User: The target is elongation factor P from Sphingomonadaceae: MLLALSLAAAAPPAFAVPGGEIGTLPTGRYQCERQDDATGLVSIRIPEGDFRVRASSSYAAEGKRGSYLLTGDHMVMTSGPFEGRAFRRASYGSLREIGSSGEPGKVRCVLGMRVMP

The starting nanobody, numbered sequentially along its chain, is: QVQLQESGGGLVQAGGSLRLSCAASGRISSDFAMGWFRQAPGKEREFVATVFGSGGLIVYADFVKGRFTLSRDNAKNMVYLQMNSLKPEDTAVYYCGAIDPDSGSFGNLNDFYWGQGTQVTVSS

The predicted pose of the binder on its target:
């Protein structure tokens, strides 16, 4: 007897964000780091996660551009090399990366000194 | 260069359903973000739902709470909004919007291409 297995197509990824006005992040380079779980005293740089927020809901990373959507304190990278990364804004210039289930992760990305274009 | 035509609006009782459609034509590609915004009288146009280009990522406003479902048919250049469990608070003109993320900003509504809007009225 042969069982037929049907593979259902996965639903497209989706995020829910606060409604209301679309905002923008402060421009500049956001440098990402992960907190070391063992002590909590050391942060480990993750340079491959770094990005530059540009004017007009745009970011740059890996020599490419992308877009982001910010409403309230939630930001989602909506295109480009980091599409699908999501963050919760903790404070001015500080973003905490969140997972696909909305759980806060261990990665923070923090705005450095403002760089005028 | 890009034209958008909405349809499917109308009058419906609370708890009812409508399906909005948006046909896109002109110089548009699957990399454009497309979606729906709405505007009630005396209010600013607000985000409802958008599907983003290459990955098919969909973002909903939280007031949707699973009541609306966005879908896209790239072969037909169509975007749909299935609206279920409608409430009087959903009464608004619904606009289809499209934006090239490489040249425009989501934070500037003037960078979008817009349709003419379709009225949705939900009676209590």
């Amino acid at each position: 007897m042969l069982l037929a297995l049907s593979l259902a197509a996965a639903a497209p990824p989706a995020f829910a964000v606060p409604g209301g006005e679309i905002g923008t992040l402060p421009t500049g380079r956001y440098q990402c780091e992960r907190q070391d779980d063992a002590t909590g005293l050391v942060s480990i740089r993750i340079p491959e996660g770094d990005f530059r927020v540009r004017a007009s809901s745009s970011y740059a990373a890996e020599g490419k551009r992308g877009s982001y959507l910010l409403t309230g304190d939630h930001m989602v990278m909506t295109s480009g090399p980091f599409e699908g990364r999501a963050f919760r804004r903790a404070s001015y210039g500080s973003l905490r990366e969140i997972g696909s289930s909305g759980e806060p992760g261990k990665v923070r990305c923090v705005l450095g000194m403002r760089v005028m274009p | 260069q890009v034209q958008l035509q909405e349809s499917g609006g109308g009058l419906v009782q609370a708890g009812g359903s409508l399906r909005l459609s948006c046909a896109a034509s002109g110089r548009i590609s699957s990399d454009f973000a497309m979606g729906w915004f709405r505007q009630a009288p005396g209010k600013e146009r607000e985000f409802v739902a958008t599907v983003f280009g290459s990955g098919g990522l969909i973002v909903y406003a939280d007031f949707v709470k699973g009541r609306f479902t966005l879908s896209r048919d790239n072969a037909k250049n169509m975007v749909y909004l299935q609206m279920n469990s409608l409430k009087p608070e959903d009464t608004a003109v619904y606009y289809c919007g499209a934006i090239d993320p490489d040249s425009g900003s989501f934070g500037n509504l003037n960078d979008f291409y817009w349709g003419q809007g379709t009225q949705v009225t939900v009676s209590s």

All structures here are predicted, and effects on binding are computed from them rather than measured.

What happens with Gly56 to Leu in the binder's CDR2, plus Pro101 to Ala and Gly104 to Ala in CDR3?

Advisor: The mutant ranks worse, so the starting design remains the reference. Gly56 originally grazes target Pro12, Pro13 and Glu83, while Pro101 and Gly104 brush target Ser67 and Ser56 respectively. The mutant cannot be placed reliably, so contacts offer no explanation.

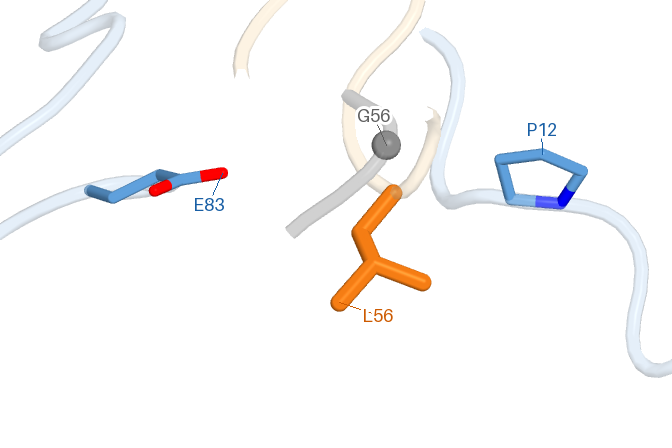
Gly56 to Leu near target Pro12 and Glu83, with old side chains gray, new ones orange and target residues blue. Dashes in these pictures mark polar contacts in a single prediction; the text counts only contacts that most of the models share.

User: And Gly56 to Tyr, with Asp102 to Gln and Phe106 to Ile in CDR3?

Advisor: Predicted affinity is about the same, and the reference stays. Tyr56 rests against target Pro12, but Ile106 only skims target Ile22, Ser67, Tyr68 and Thr78, where the larger phenylalanine packs. Gain and loss may cancel. Neither residue at 102 makes lasting contact.

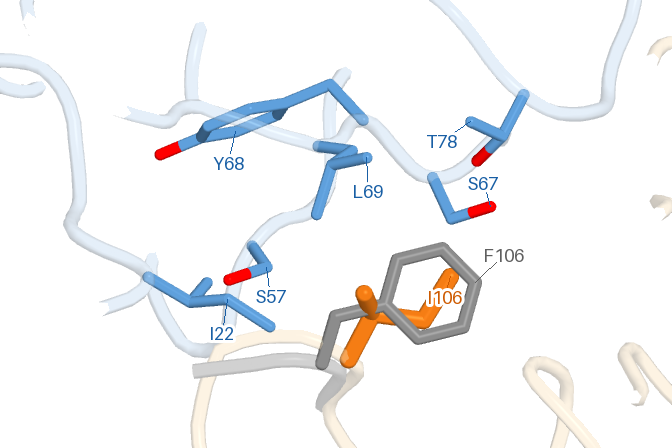
Phe106 to Ile amid target Ile22, Ser57, Ser67, Tyr68, Leu69 and Thr78.

User: What about Ser54 to Arg in CDR2, with Pro101 to Val and Phe112 to Tyr in CDR3?

Advisor: This ranks better and becomes the reference. Val101 adds a light touch on target Ser79, Tyr112 now grazes target Ile22, and position 54 still has no steady partner. Binder Ser105 and Gly107 lose hydrogen bonds to target Ser57, so the contacts hardly explain the gain.

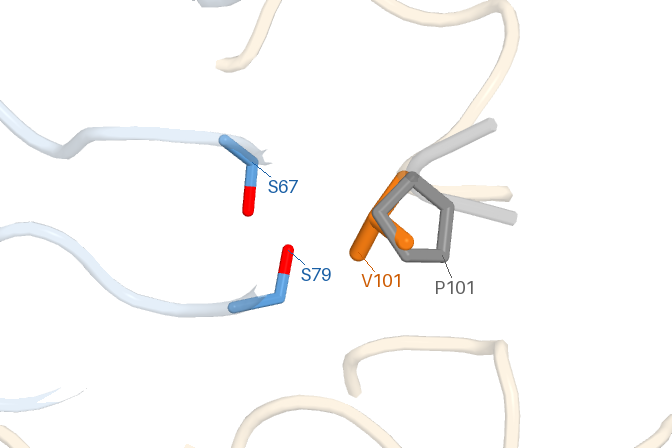
Pro101 to Val beside target Ser67 and Ser79.

User: How do Phe52 to Ser, Gly55 to Asn and Gly56 to Ser, all in CDR2, fare?

Advisor: The modelled interaction gets weaker, so they are dropped. Ser52 scarcely reaches target Thr78, which phenylalanine covers, and framework Phe47 loses target Val17. Positions 55 and 56 touch only lightly, before and after. Lost nonpolar packing is a plausible cause.

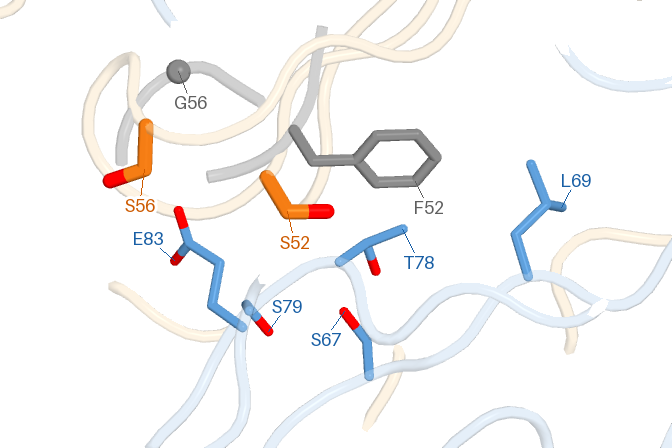
Gly56 to Ser and Phe52 to Ser near target Leu69, Thr78 and Glu83.

User: Suppose we combine Asp31 to Asn in CDR1, Gly55 to Ser, and CDR3's Ser103 to Thr and Ser105 to Tyr?

Advisor: Predicted affinity is higher, making this the reference. Ser55 supplies a hydroxyl that hydrogen-bonds to target Glu83, which glycine only brushes. Tyr105 extends the packing from target Ser56 to Thr24 and Ala55, and bonds to the Ala55 backbone. Thr103 grazes target Ser56, which also gains a bond from the binder's Asp102 backbone. Position 31 makes no steady contact. The credit cannot be divided.

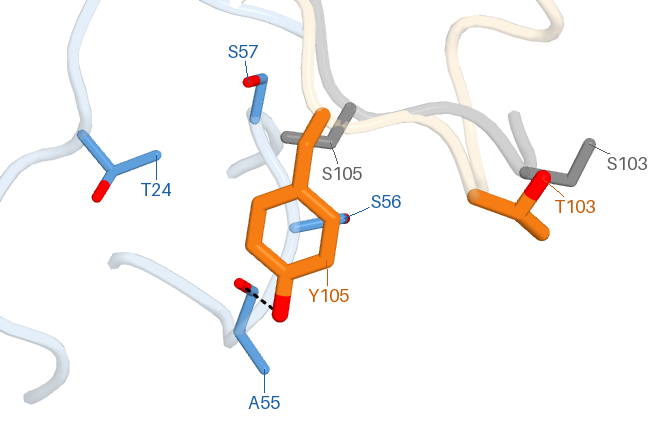
Ser105 to Tyr and Ser103 to Thr near target Thr24, Ala55, Ser56 and Ser57.

User: Now Ser55 to Gly, Ile58 to Thr in CDR2, Tyr105 to Ser, and Gly107 to Ala in CDR3?

Advisor: The ranking is essentially unchanged, and we keep the reference. The bonds to target Glu83 and Ala55 disappear. Thr58 loses isoleucine's packing on target Pro12 but retains the backbone bonds to Pro13 and Phe15. New packing may compensate, including Ala107 against target Ile22 and Gly23.

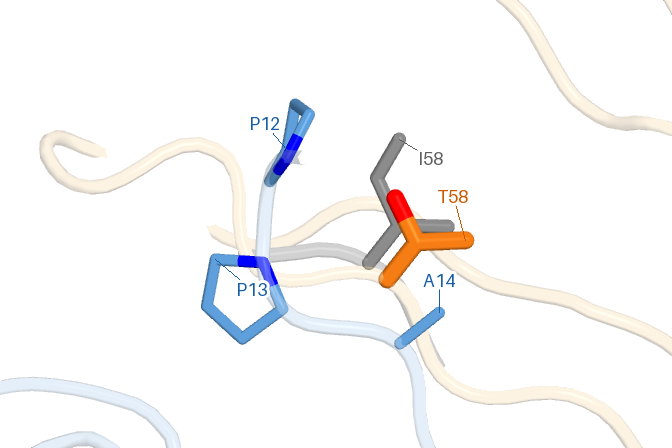
Ile58 to Thr alongside target Pro12, Pro13 and Ala14.

User: What do Phe52 to Asp, Gly56 to Leu and Gly104 to Gln do?

Advisor: They are predicted to weaken binding sharply and are discarded. No dependable pose emerges. In the reference, Phe52 covers target Thr78 and Gly104 pairs backbones with target Ser57; burying a charge or stiffening that loop could be costly. Leu56 again appears in a losing mutant, but bulk alone seems insufficient, since tyrosine is tolerated there.

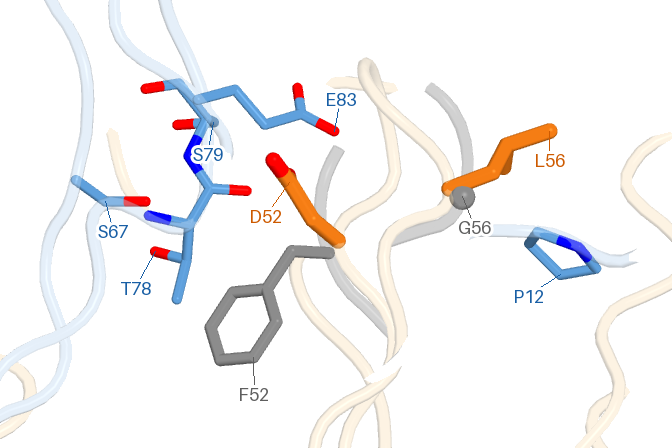
Phe52 to Asp and Gly56 to Leu, laid onto the reference pose, near target Pro12, Thr78 and Glu83.

User: And Phe52 to Ile, Gly53 to Arg in CDR2, and Tyr105 to Ser?

Advisor: The modelled interaction gets stronger, and this mutant becomes the reference. Ile52 preserves nonpolar packing on target Thr78, while position 53 still lacks steady contact. Ser105 gives up tyrosine's reach but hydrogen-bonds to target Ser57 and the Ser56 backbone.

The pose also shifts. Framework Glu46 meets target Gly20, and Phe47 pairs backbones with that glycine and packs on target Thr71. Binder Leu57 leaves target Phe15, Thr78 and Glu83. The gain may reflect this whole rearrangement.

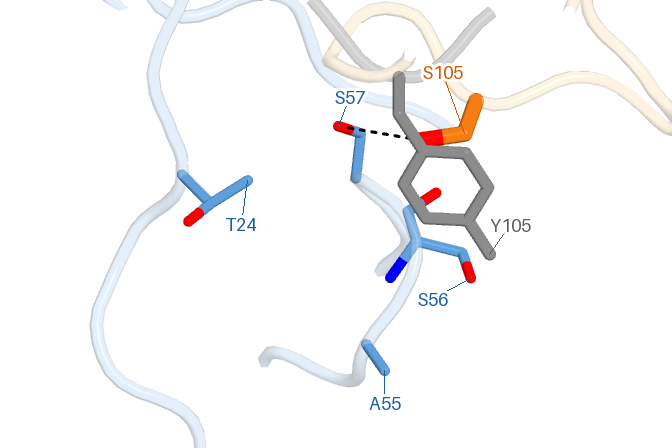
Tyr105 to Ser near target Thr24, Ala55, Ser56 and Ser57.

User: How about Ile52 to Leu, Ile58 to Leu, Asp102 to Glu and Ser105 to Arg?

Advisor: Predicted affinity is much lower, so the reference holds. Leu52 keeps target Thr78 and adds Glu83, and Leu58 newly engages target Pro12 through Phe15. However, position 102 loses its backbone bond to target Arg65, and Arg105 bonds to target Ser56 but not Ser57. The pose moves, pulling framework Phe37 and Phe47 off target Ile22 and breaking the Gly20 backbone pairing. These losses apparently outweigh the gains.

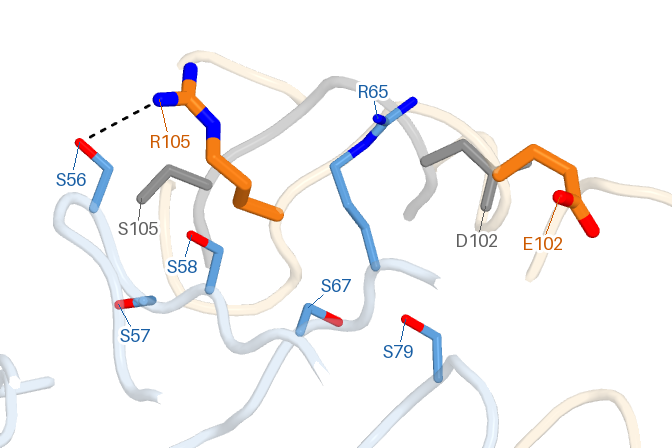
Ser105 to Arg and Asp102 to Glu near target Ser56, Ser57 and Arg65.

User: What of Leu57 to Asn in CDR2, Val101 to Glu and Thr103 to Tyr?

Advisor: This ranks far worse and is set aside, with no trustworthy pose. In the reference, Leu57 packs on target Gly84 and Val101 on target Ser79, while Thr103 has no steady partner. Making both packing residues polar may be the problem.

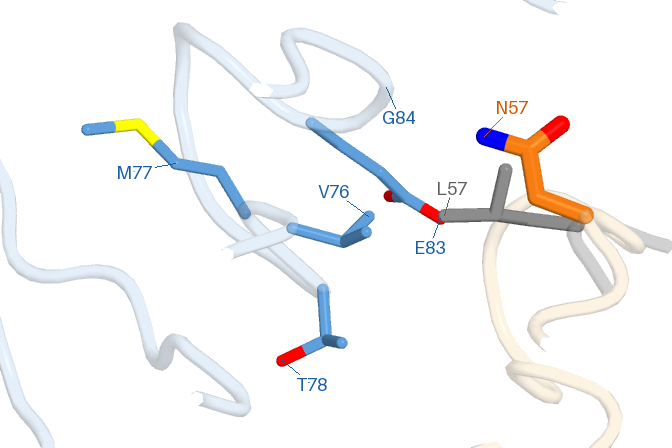
Leu57 to Asn, laid onto the reference pose, near target Val76, Thr78 and Gly84.

User: And Arg54 to Tyr, Val101 to Pro, Asp102 to Ile and Tyr112 to Ser?

Advisor: These are predicted to weaken binding greatly, leaving the reference in place. The mutant's position is uncertain. Arg54 and Tyr112 make only glancing contacts in the reference, whereas the Val101 backbone bonds to target Arg65 and Ser67, and that of Asp102 to Arg65. Proline lacks an amide hydrogen and might disrupt this arrangement, although the starting design accommodates it.

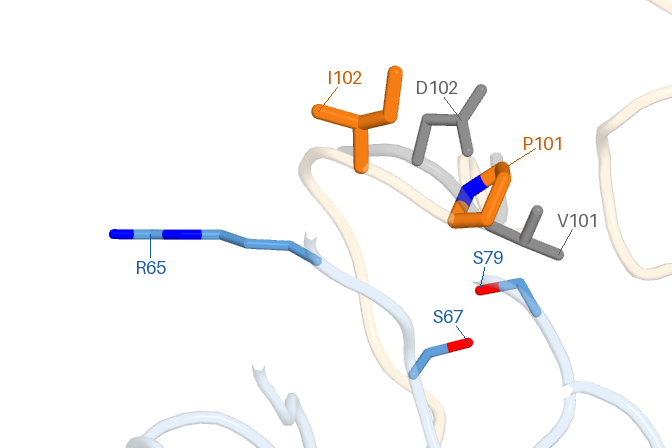
Val101 to Pro and Asp102 to Ile near target Arg65, Ser67 and Ser79.

User: What does Gly107 to Ala do alone?

Advisor: It ranks better and becomes the reference. Both residues make the same backbone bond to target Ser57, so no new contact explains it. Alanine's reduced flexibility may help hold CDR3 in its bound shape.

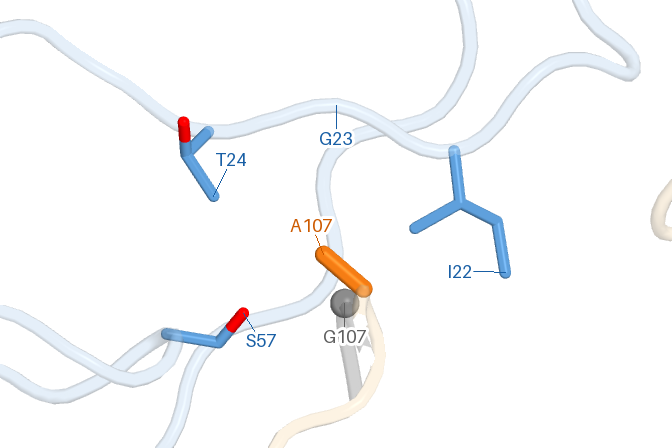
Gly107 to Ala near target Ile22, Gly23, Thr24 and Ser57.

User: And Phe32 to Met in CDR1?

Advisor: Predicted affinity barely moves, so the reference is retained. Neither side chain steadily touches the target, which fits the result, although binder Phe106 picks up target Tyr68.

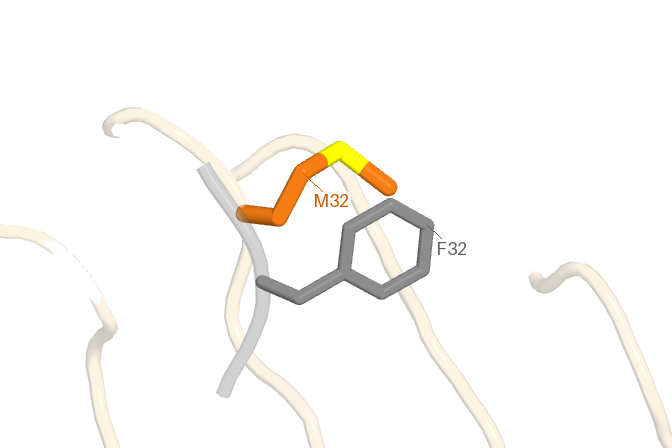
Phe32 to Met, with no target residue close enough to draw.

User: What happens with Val101 to Tyr, Phe106 to Ile and Ala107 to Ser?

Advisor: The modelled interaction gets much weaker, and the reference stands. Tyr101 presses on target Ser79, which valine now only grazes, and Ser107 packs on target Ile22 and bonds to Ser57. But Ile106 keeps only target Leu69, losing Thr78, and the binder's Asp102 and Phe63 lose target Arg65 and Gly20 respectively. Ile106 appears in an earlier neutral mutant, so it cannot simply take the blame.

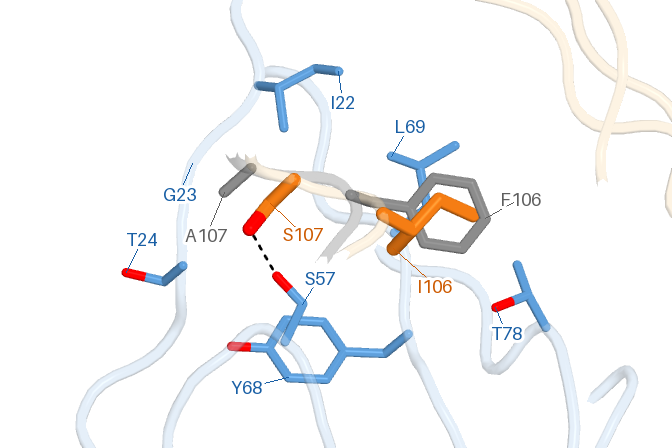
Phe106 to Ile and Ala107 to Ser near target Ile22, Ser57, Leu69 and Thr78.

User: And Leu57 to Val, Gly104 to Glu and Tyr112 to His?

Advisor: The mutant ranks far worse and is not kept. In a shifted pose, Val57 adds target Val76 and Ser100 to its Gly84 contact, and His112 settles against target Ile22. Glu104 loses glycine's light contacts, and hydrogen bonds to target Glu83, Arg65 and Ser57 vanish. The extra packing seemingly cannot replace them.

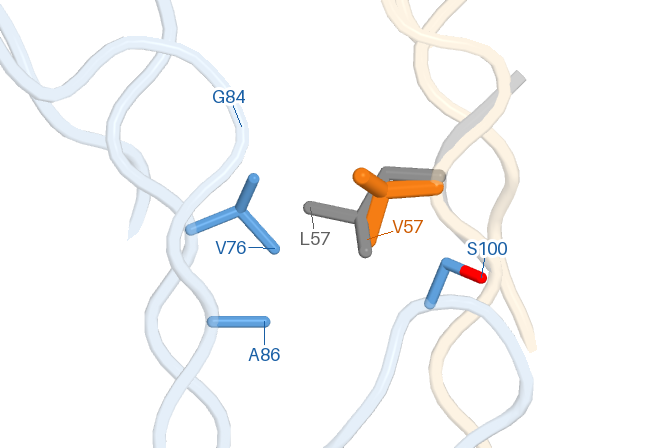
Leu57 to Val, with the old binder laid onto the new pose, near target Val76, Gly84, Ala86 and Ser100.

User: Which design is best overall?

Advisor: The reference established by Gly107 to Ala, which ranks far better than the start and has a confidently predicted interface: QVQLQESGGGLVQAGGSLRLSCAASGRISSNFAMGWFRQAPGKEREFVATVIRRSGLIVYADFVKGRFTLSRDNAKNMVYLQMNSLKPEDTAVYYCGAIDVDTGSFANLNDYYWGQGTQVTVSS

It also carries Asn31, Ile52, Arg53, Arg54, Ser55, Val101, Thr103 and Tyr112.

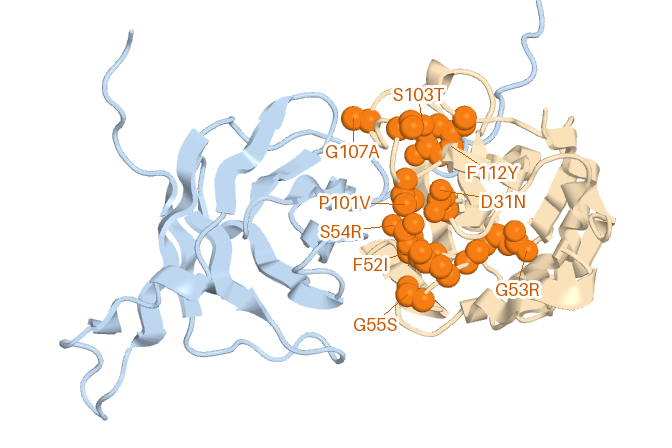
The final complex, with the target pale blue, the binder pale orange and side chains that differ from the start as orange spheres.

User: What does this target want from a binder?

Advisor: The predictions favor nonpolar packing on target Ile22, Leu69, Val76 and Thr78, supplied by binder Phe37, Phe47, Ile52, Val59 and Phe106, with Leu57 against target Gly84. The framework also pairs backbones with target Gly20 through Phe47 and forms a salt bridge from Asp62 to target Arg88.

Around that core, they favor small hydrogen-bonding residues: binder Ser55 for target Glu83, Ser105 for target Ser56 and Ser57, and the backbones of Asp102 and Ala107 for target Arg65 and Ser57 respectively. Alanine at 107 is the only gain traced to a single replacement.

They argue against polar residues at binder positions 52 and 57, leucine at 56, and replacing Val101 or Gly104, though that evidence comes from combined replacements. Above all, they disfavor extra packing that costs the existing hydrogen bonds.